Editing a minibinder against a DUF5082 domain-containing protein

The binder covered a surface of this DUF5082 domain-containing protein where the face of a helix lay beside a stretch of strands, with nonpolar side chains in the middle and charged ones around the rim. All contacts and outcomes here were computed from predicted structures of the interface, not measured.

Target sequence: MKELNTLKSMQETLQKMQGRRHELRSALNIIKGGTQKKFTLHAGDIKFDLCGEMDRGYTYNMKECYNMVKLGLIKGLDKQIDEMEDAIALQKADIILEMQAIQASLNK

Starting binder, 84 residues: SKEEEAKEIEIQAKSPNDVVEILIEIVKEYKKNLEKSELALYVIQAFKENAPDKISKETLEKFEELKKEHEKAVKEQEEKLKKQ

Here is the predicted structure of the unmutated complex.
């Protein structure tokens, strides 16, 4: 039935959103937990390292840069999580509306 | 399959400006991944807000241009979804 395939697709989309929310929450928890000593970012073949420890011969600028990267990532992830929460709520509401539309079509 | 294609290039930043320039290259690399490019832009924004005196005018101009391009890409994606 075509209507059931639409609901299945919407539910699969919701599951992907919830999985992505979990990934974002996990990344935020790791960053806020402070267990990492450096940020390593990869862009293609470029590797970018930024250490938060000052006793390794780095200047205070490197520690400040590490802290700014951490702060920016926290703010960005918080925003992305908030947007995903809103998207999930809308997707759930859309699923309910689709179920109602199917019921209405069956009652003609 | 060649060893040249699998190499990594390690870059050591010397200043906050150097870090922002690297982040700008990351934004360019991930232009089509709006989630990743947005995160990198948030990181650069933190540098602008907390150490603006350590970032050159030229580098800040590059950043502001990337922000405009990102906002345009978001709007284009939104328009695309509305037509579907």
């Amino acid at each position: 039935m075509k209507e059931l395939n639409t609901l299945k697709s919407m539910q699969e989309t919701l599951q992907k959103m919830q999985g992505r929310r979990h990934e974002l929450r996990s990344a935020l928890n790791i960053i806020k937990g402070g267990t990492q000593k450096k940020f390593t970012l990869h862009a293609g073949d470029i590797k970018f390292d930024l250490c938060g420890e000052m006793d390794r011969g780095y200047t205070y600028n490197m520690k400040e840069c590490y802290n700014m990267v951490k702060l920016g990532l926290i703010k960005g992830l918080d925003k992305q999580i908030d947007e995903m929460e809103d998207a999930i709520a809308l997707q759930k509401a859309d699923i309910i509306l689709e179920m109602q539309a199917i019921q209405a079509s069956l009652n003609k | 399959s060649k060893e040249e294609e699998a190499k990594e290039i390690e870059i050591q930043a010397k200043s906050p400006n150097d870090v922002v320039e690297i982040l700008i290259e990351i934004v360019k690399e991930y232009k089509k991944n709006l989630e990743k490019s947005e995160l990198a832009l948030y990181v650069i924004q933190a540098f602008k807000e907390n150490a603006p005196d350590k970032i050159s005018k030229e580098t800040l101009e590059k950043f502001e241009e990337l922000k405009k391009e990102h906002e345009k890409a978001v709007k284009e994606q939104e328009e695309k979804l509305k037509k579907q």

Initially, binder helix 1 made backbone hydrogen bonds to target Asp45 and Lys47, helix 2 covered target Leu41, Phe48 and Leu50, and helix 3 followed the target helix from Cys65 to Gln80. All edits were to the binder, and each variant was compared with the best design up to then, called the reference.

Versus the reference, Glu8Met+Val19Leu+Phe47Leu was predicted to bind far worse, with no reliable placement on the target. Glu8 had been peripheral, but Val19 had sat against target Phe48, Leu50 and Cys65, and Phe47 against target Cys65, Met68 and Val69. Enlarging one side chain while shrinking the other may have spoiled the fit around Cys65.

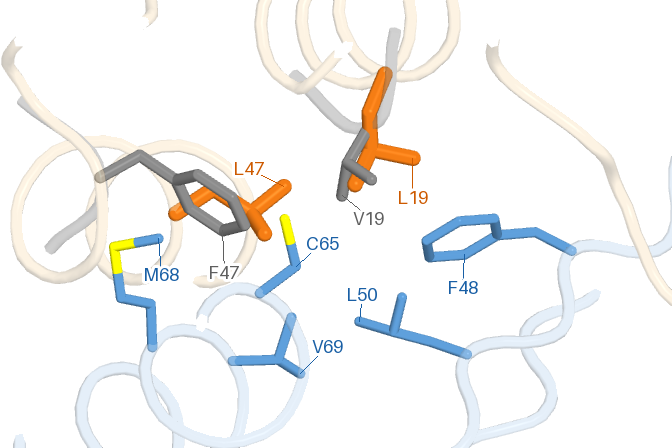
Val19Leu+Phe47Leu overlaid on the reference pose, with old side chains gray, new ones orange, and target Phe48, Leu50, Cys65, Met68 and Val69 blue. Dashes in these pictures mark polar contacts in a single prediction; a bond that most other predictions lack is treated as absent in the text.

Under Lys2Glu+Glu35Gln+Val43Ala, the modelled interaction was favoured, and this variant became the reference. Position 2 made no lasting contact either way. Gln35 replaced a salt bridge to target Arg20 with a hydrogen bond and leaned on target Gln80. Ala43 kept target Val69 but gave up Gly72 and Leu73, while binder Tyr42 reached Gly72, binder Ala46 reached target Met68, and binder Glu10 paired with target Lys47. A smaller residue at 43 may have let the helices settle together, though no edit was tested alone.

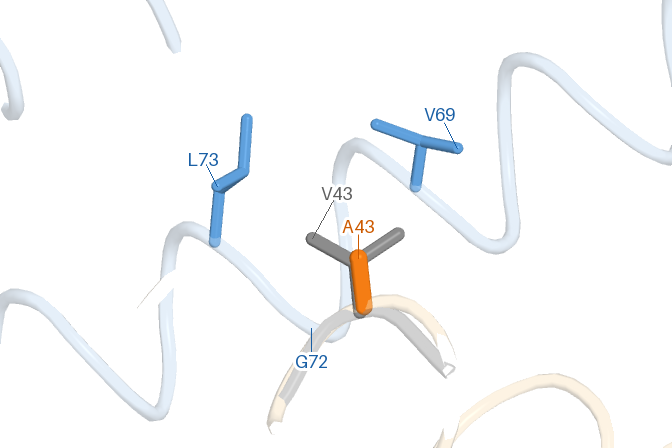
Val43Ala beside target Val69, Gly72 and Leu73.

With Glu10Tyr+Gln12Tyr+Ile26Met, the binder was expected to bind far less avidly. Glu10 had formed the salt bridge to target Lys47, Gln12 had rested on target Tyr58, and Ile26 on target Leu41. No dependable complex emerged, so the lost charge and altered packing were only possible causes.

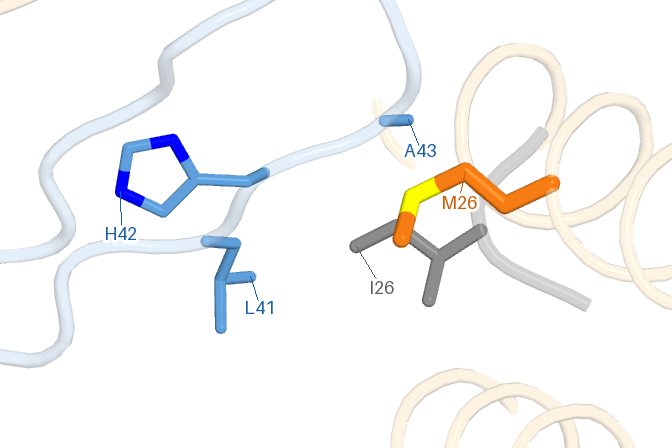
Ile26Met overlaid on the reference pose near target Leu41, His42 and Ala43.

Glu10Trp+Ala13Trp+Ala46Tyr was tried, and predicted binding dropped steeply, leaving the binder's position uncertain. Besides removing the same salt bridge, it put large rings where alanines had met target Phe48 and Met68, possibly more bulk than those sites could hold.

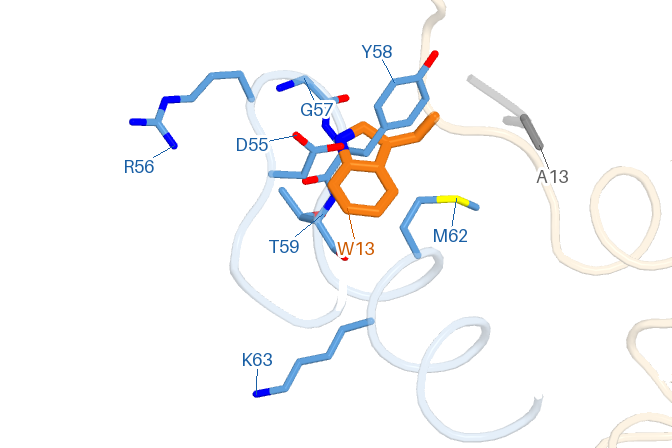
Ala13Trp overlaid on the reference pose near target Gly57, Tyr58, Thr59 and Met62.

Against the reference, Lys14Glu+Ile26Arg+Lys54Glu was computed to bind far worse and found no convincing docking. Lys14 had only grazed target Met62. Arg26, however, brought a charge to the nonpolar contact with target Leu41, and Glu54 put an acid where lysine had paired with target Glu64. Either could have been costly.

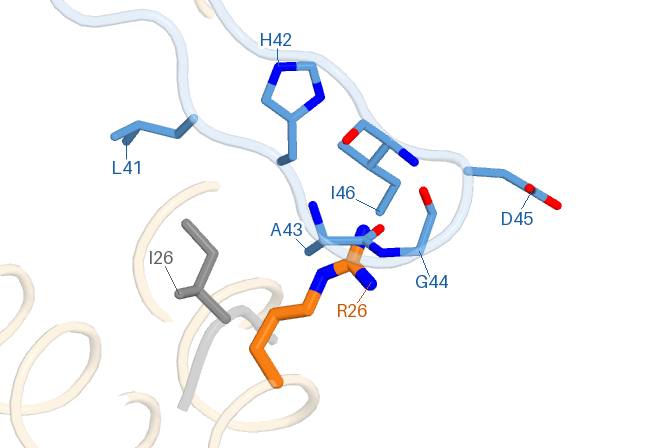
Ile26Arg overlaid on the reference pose along target Leu41 to Ile46.

Under Glu25Ala, the predicted interaction was essentially unaffected, and the reference stayed. Both side chains merely brushed target Ala43. Elsewhere, contacts with target Leu41, His42 and Gly44 appeared and the salt bridge to Lys47 disappeared.

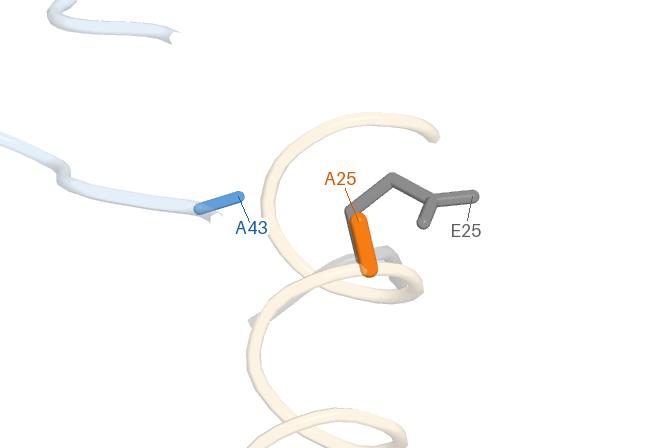
Glu25Ala beside target Ala43.

With Tyr30Asp, the binder was expected to bind about as before, so the edit was not kept. The ring had hardly reached target His42 and aspartate made no steady contact, suggesting a position outside the working interface.

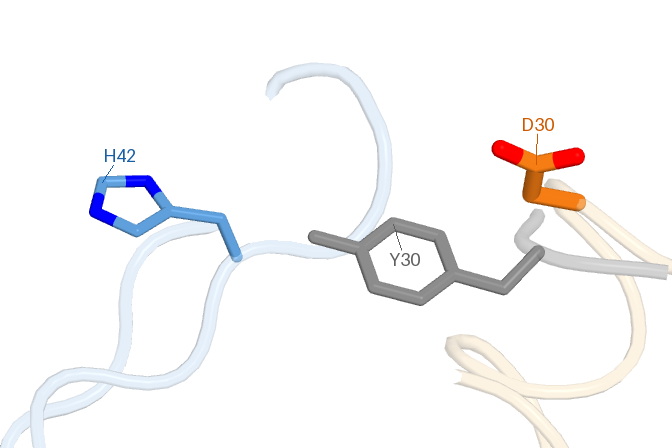
Tyr30Asp beside target His42.

Ile11Gln was tried, and modelled binding rose, making this the new reference. Ile11 had by then only skimmed target Phe48, and glutamine held no lasting contact. Elsewhere, binder Lys14 settled on Phe48 and binder Ile22 and Leu23 on target Leu41, while the salt bridge to Lys47 was lost. The benefit may have come indirectly through better seating of helix 2, since Gln11's own contacts did not explain it.

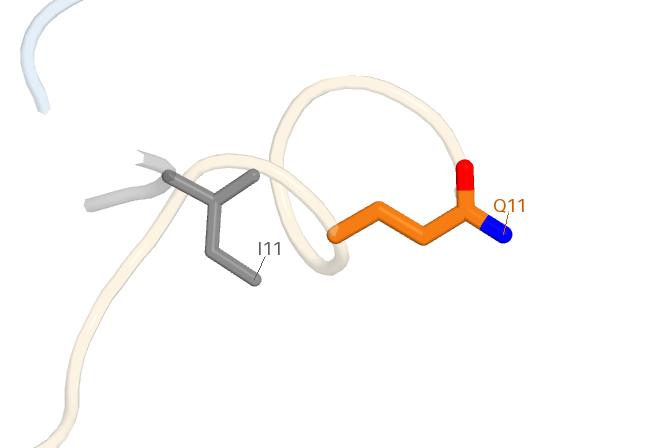
Ile11Gln with the old binder overlaid on the new pose and no target residue near enough to draw.

Versus that reference, Ala13Leu+Ile22Phe+Tyr42Leu was predicted to bind far worse, without a trustworthy pose. Ala13 had no steady partner, but Ile22 had bridged target Leu41 and Phe48, and Tyr42 had lain across target Gly72, Lys75, Gly76 and Lys79. Glycines leave a flat patch on a helix, which a ring probably covered better than leucine could. Phe22 may also have been too large.

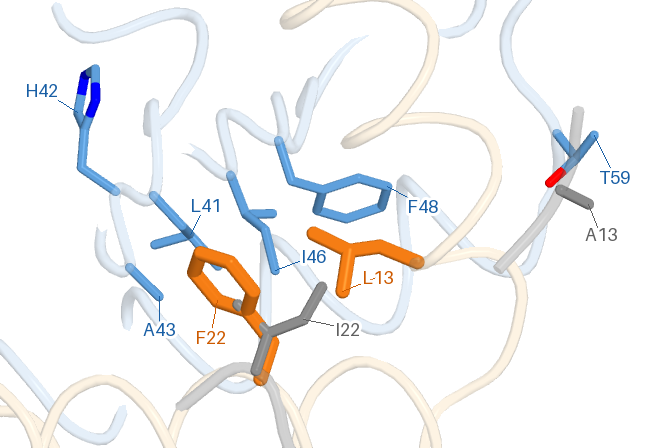
Ala13Leu+Ile22Phe overlaid on the reference pose near target Leu41, Ile46, Phe48 and Thr59.

Under Gln12Ser+Tyr42Glu+Ala51Asn, the computed interaction was strongly disfavoured, and the binding geometry was unresolved. Gln12 had been in marginal contact with target Gly57, as had Ala51 with target Glu64 and Met68. That made the swap of a ring for a charge over the glycine patch the likeliest cause.

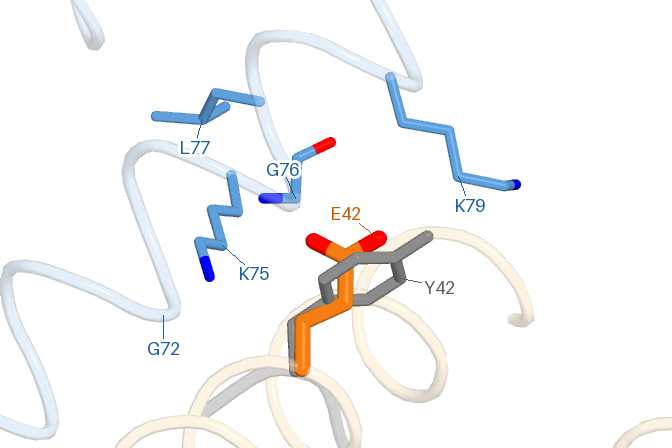
Tyr42Glu overlaid on the reference pose near target Gly72, Lys75, Gly76 and Lys79.

With Gln12Glu+Leu23Tyr+Leu39Met, the binder was expected to bind much less avidly and could not be placed reliably. Leu23 had touched target Leu41, and Leu39 had nestled against target Gly76, Leu77 and Gln80. Their replacements were still largely nonpolar, so shape may have mattered, although the new charge at 12 could not be excluded.

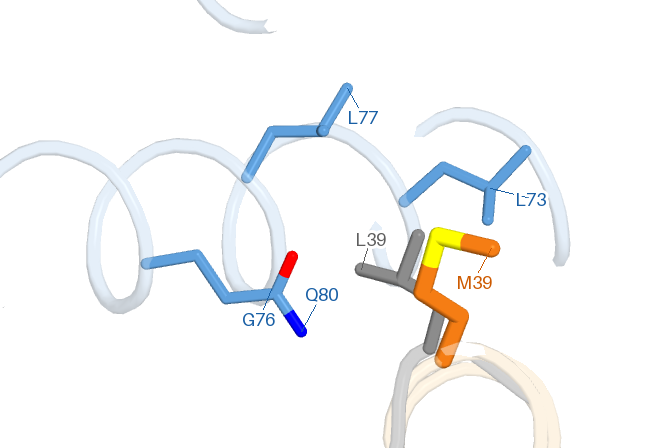
Leu39Met overlaid on the reference pose near target Leu73, Gly76, Leu77 and Gln80.

Pro16Leu+Glu29Asp+Ala46Glu was tried, and predicted binding fell sharply, with no clear bound arrangement. Pro16 had rested on target Cys65, Glu29 had hydrogen-bonded to the backbone of target Gly44, and Ala46 had faced target Met68. Leucine may have crowded the first site, aspartate fallen short of the second, and glutamate buried a charge at the third.

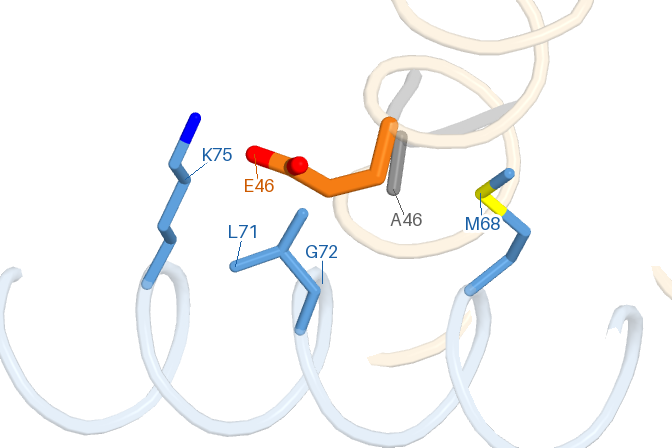
Ala46Glu overlaid on the reference pose near target Met68, Leu71, Gly72 and Lys75.

Compared with the reference, Ile22Met+Leu39Phe+Ala43Leu was modelled to bind far worse, and its contacts were uncertain. Met22 replaced a branched side chain on target Leu41 and Phe48. The other edits added bulk facing target Gly76 and Val69, which could have pushed the helices apart.

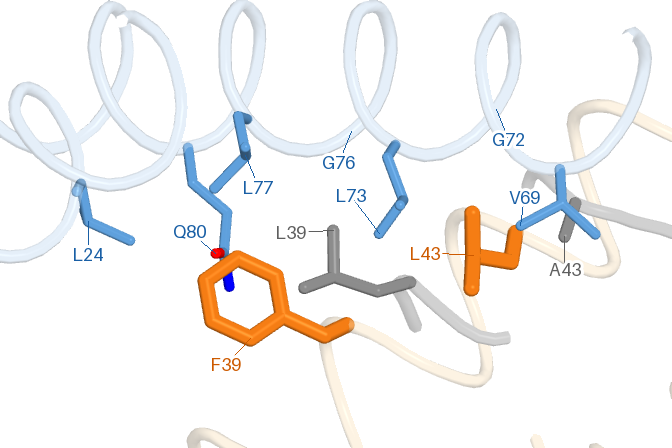
Leu39Phe+Ala43Leu near target Val69, Gly72, Leu73, Gly76, Leu77 and Gln80.

Under Ile26Pro+Glu29Asp+Ala43Pro, the predicted interaction was heavily disfavoured. Ile26 had covered target Leu41, His42 and Ala43, whereas proline scarcely reached His42, and Asp29 lost the hydrogen bond to target Gly44. Binder Pro43 added contact with target Gly72 and Leu73, but binder Gln35 let go of target Arg20, and binder Phe47 of target Val69. Both prolines sat within helices and may have distorted them.

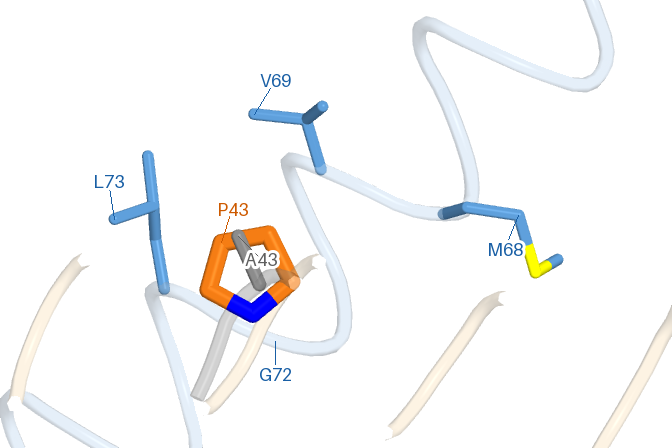
Ala43Pro beside target Met68, Val69, Gly72 and Leu73.

With Leu23Ile+Ala46Tyr+Phe47Leu, the binder was expected to bind far less avidly. Tyr46 spread from target Met68 onto Leu71 and Gly72, yet Leu47 kept only Met68, losing Cys65 and Val69. Ile23 came off target Leu41, and binder Lys14 off target Phe48. The new ring apparently could not make up for thinner central packing.

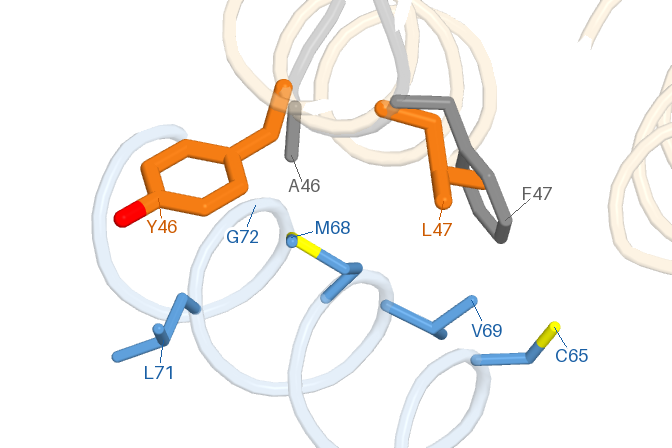
Ala46Tyr+Phe47Leu beside target Cys65, Met68, Val69, Leu71 and Gly72.

Leu23Tyr+Glu29Tyr+Lys54His was tried, and computed binding dropped greatly, with no credible complex. It removed the glutamate that had bonded to target Gly44 and the lysine that had paired with target Glu64, and may have crowded target Leu41. These effects could not be separated.

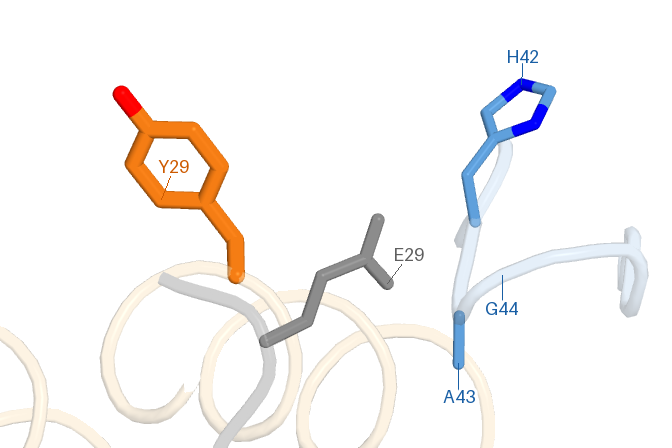
Glu29Tyr overlaid on the reference pose near target His42, Ala43 and Gly44.

Versus the reference, Pro16Leu+Gln35Asn+Tyr42Asn was predicted to bind far worse and lacked a well-defined pose. Asn42 was probably too small to cover the glycine patch, Asn35 may not have reached target Arg20, and Leu16 added bulk beside target Cys65.

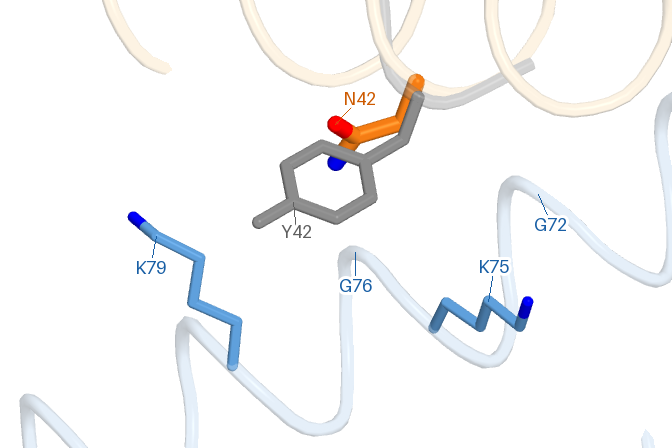
Tyr42Asn overlaid on the reference pose near target Gly72, Lys75, Gly76 and Lys79.

The best design overall carried Lys2Glu+Ile11Gln+Glu35Gln+Val43Ala. It had a confidently modelled interface and was predicted to bind far better than the start.

Final sequence: SEEEEAKEIEQQAKSPNDVVEILIEIVKEYKKNLQKSELALYAIQAFKENAPDKISKETLEKFEELKKEHEKAVKEQEEKLKKQ

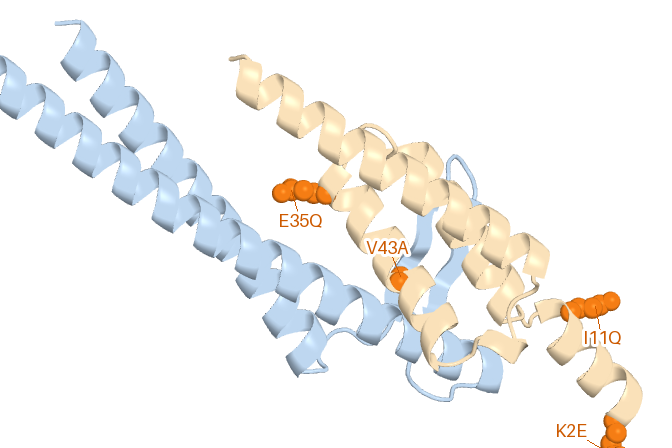
The final complex, with the target pale blue, the binder pale orange and the side chains changed from the start as orange spheres.

The predictions favoured a closely fitted nonpolar core. On binder helix 2, that meant Pro16 against target Cys65 and aliphatic Val19, Ile22, Leu23 and Ile26 over the target strands around Leu41 and Phe48. On helix 3, it meant Leu39 and a flat Tyr42 ring at the target's glycine patch, small residues at 43 and 46, and aromatic Phe47 on target Cys65, Met68 and Val69. At the rim, binder Glu29 and Gln35 supplied hydrogen bonds, and binder Glu38, Glu49 and Lys54 complemented target Lys79, Lys75 and Glu64. Glutamine was preferred to isoleucine at binder position 11, while 25 and 30 tolerated the edits tried. The predictions argued against extra bulk or charge in the core, new prolines in the helices, and loss of the rings at 42 and 47, though each of those warnings rested on variants with several edits.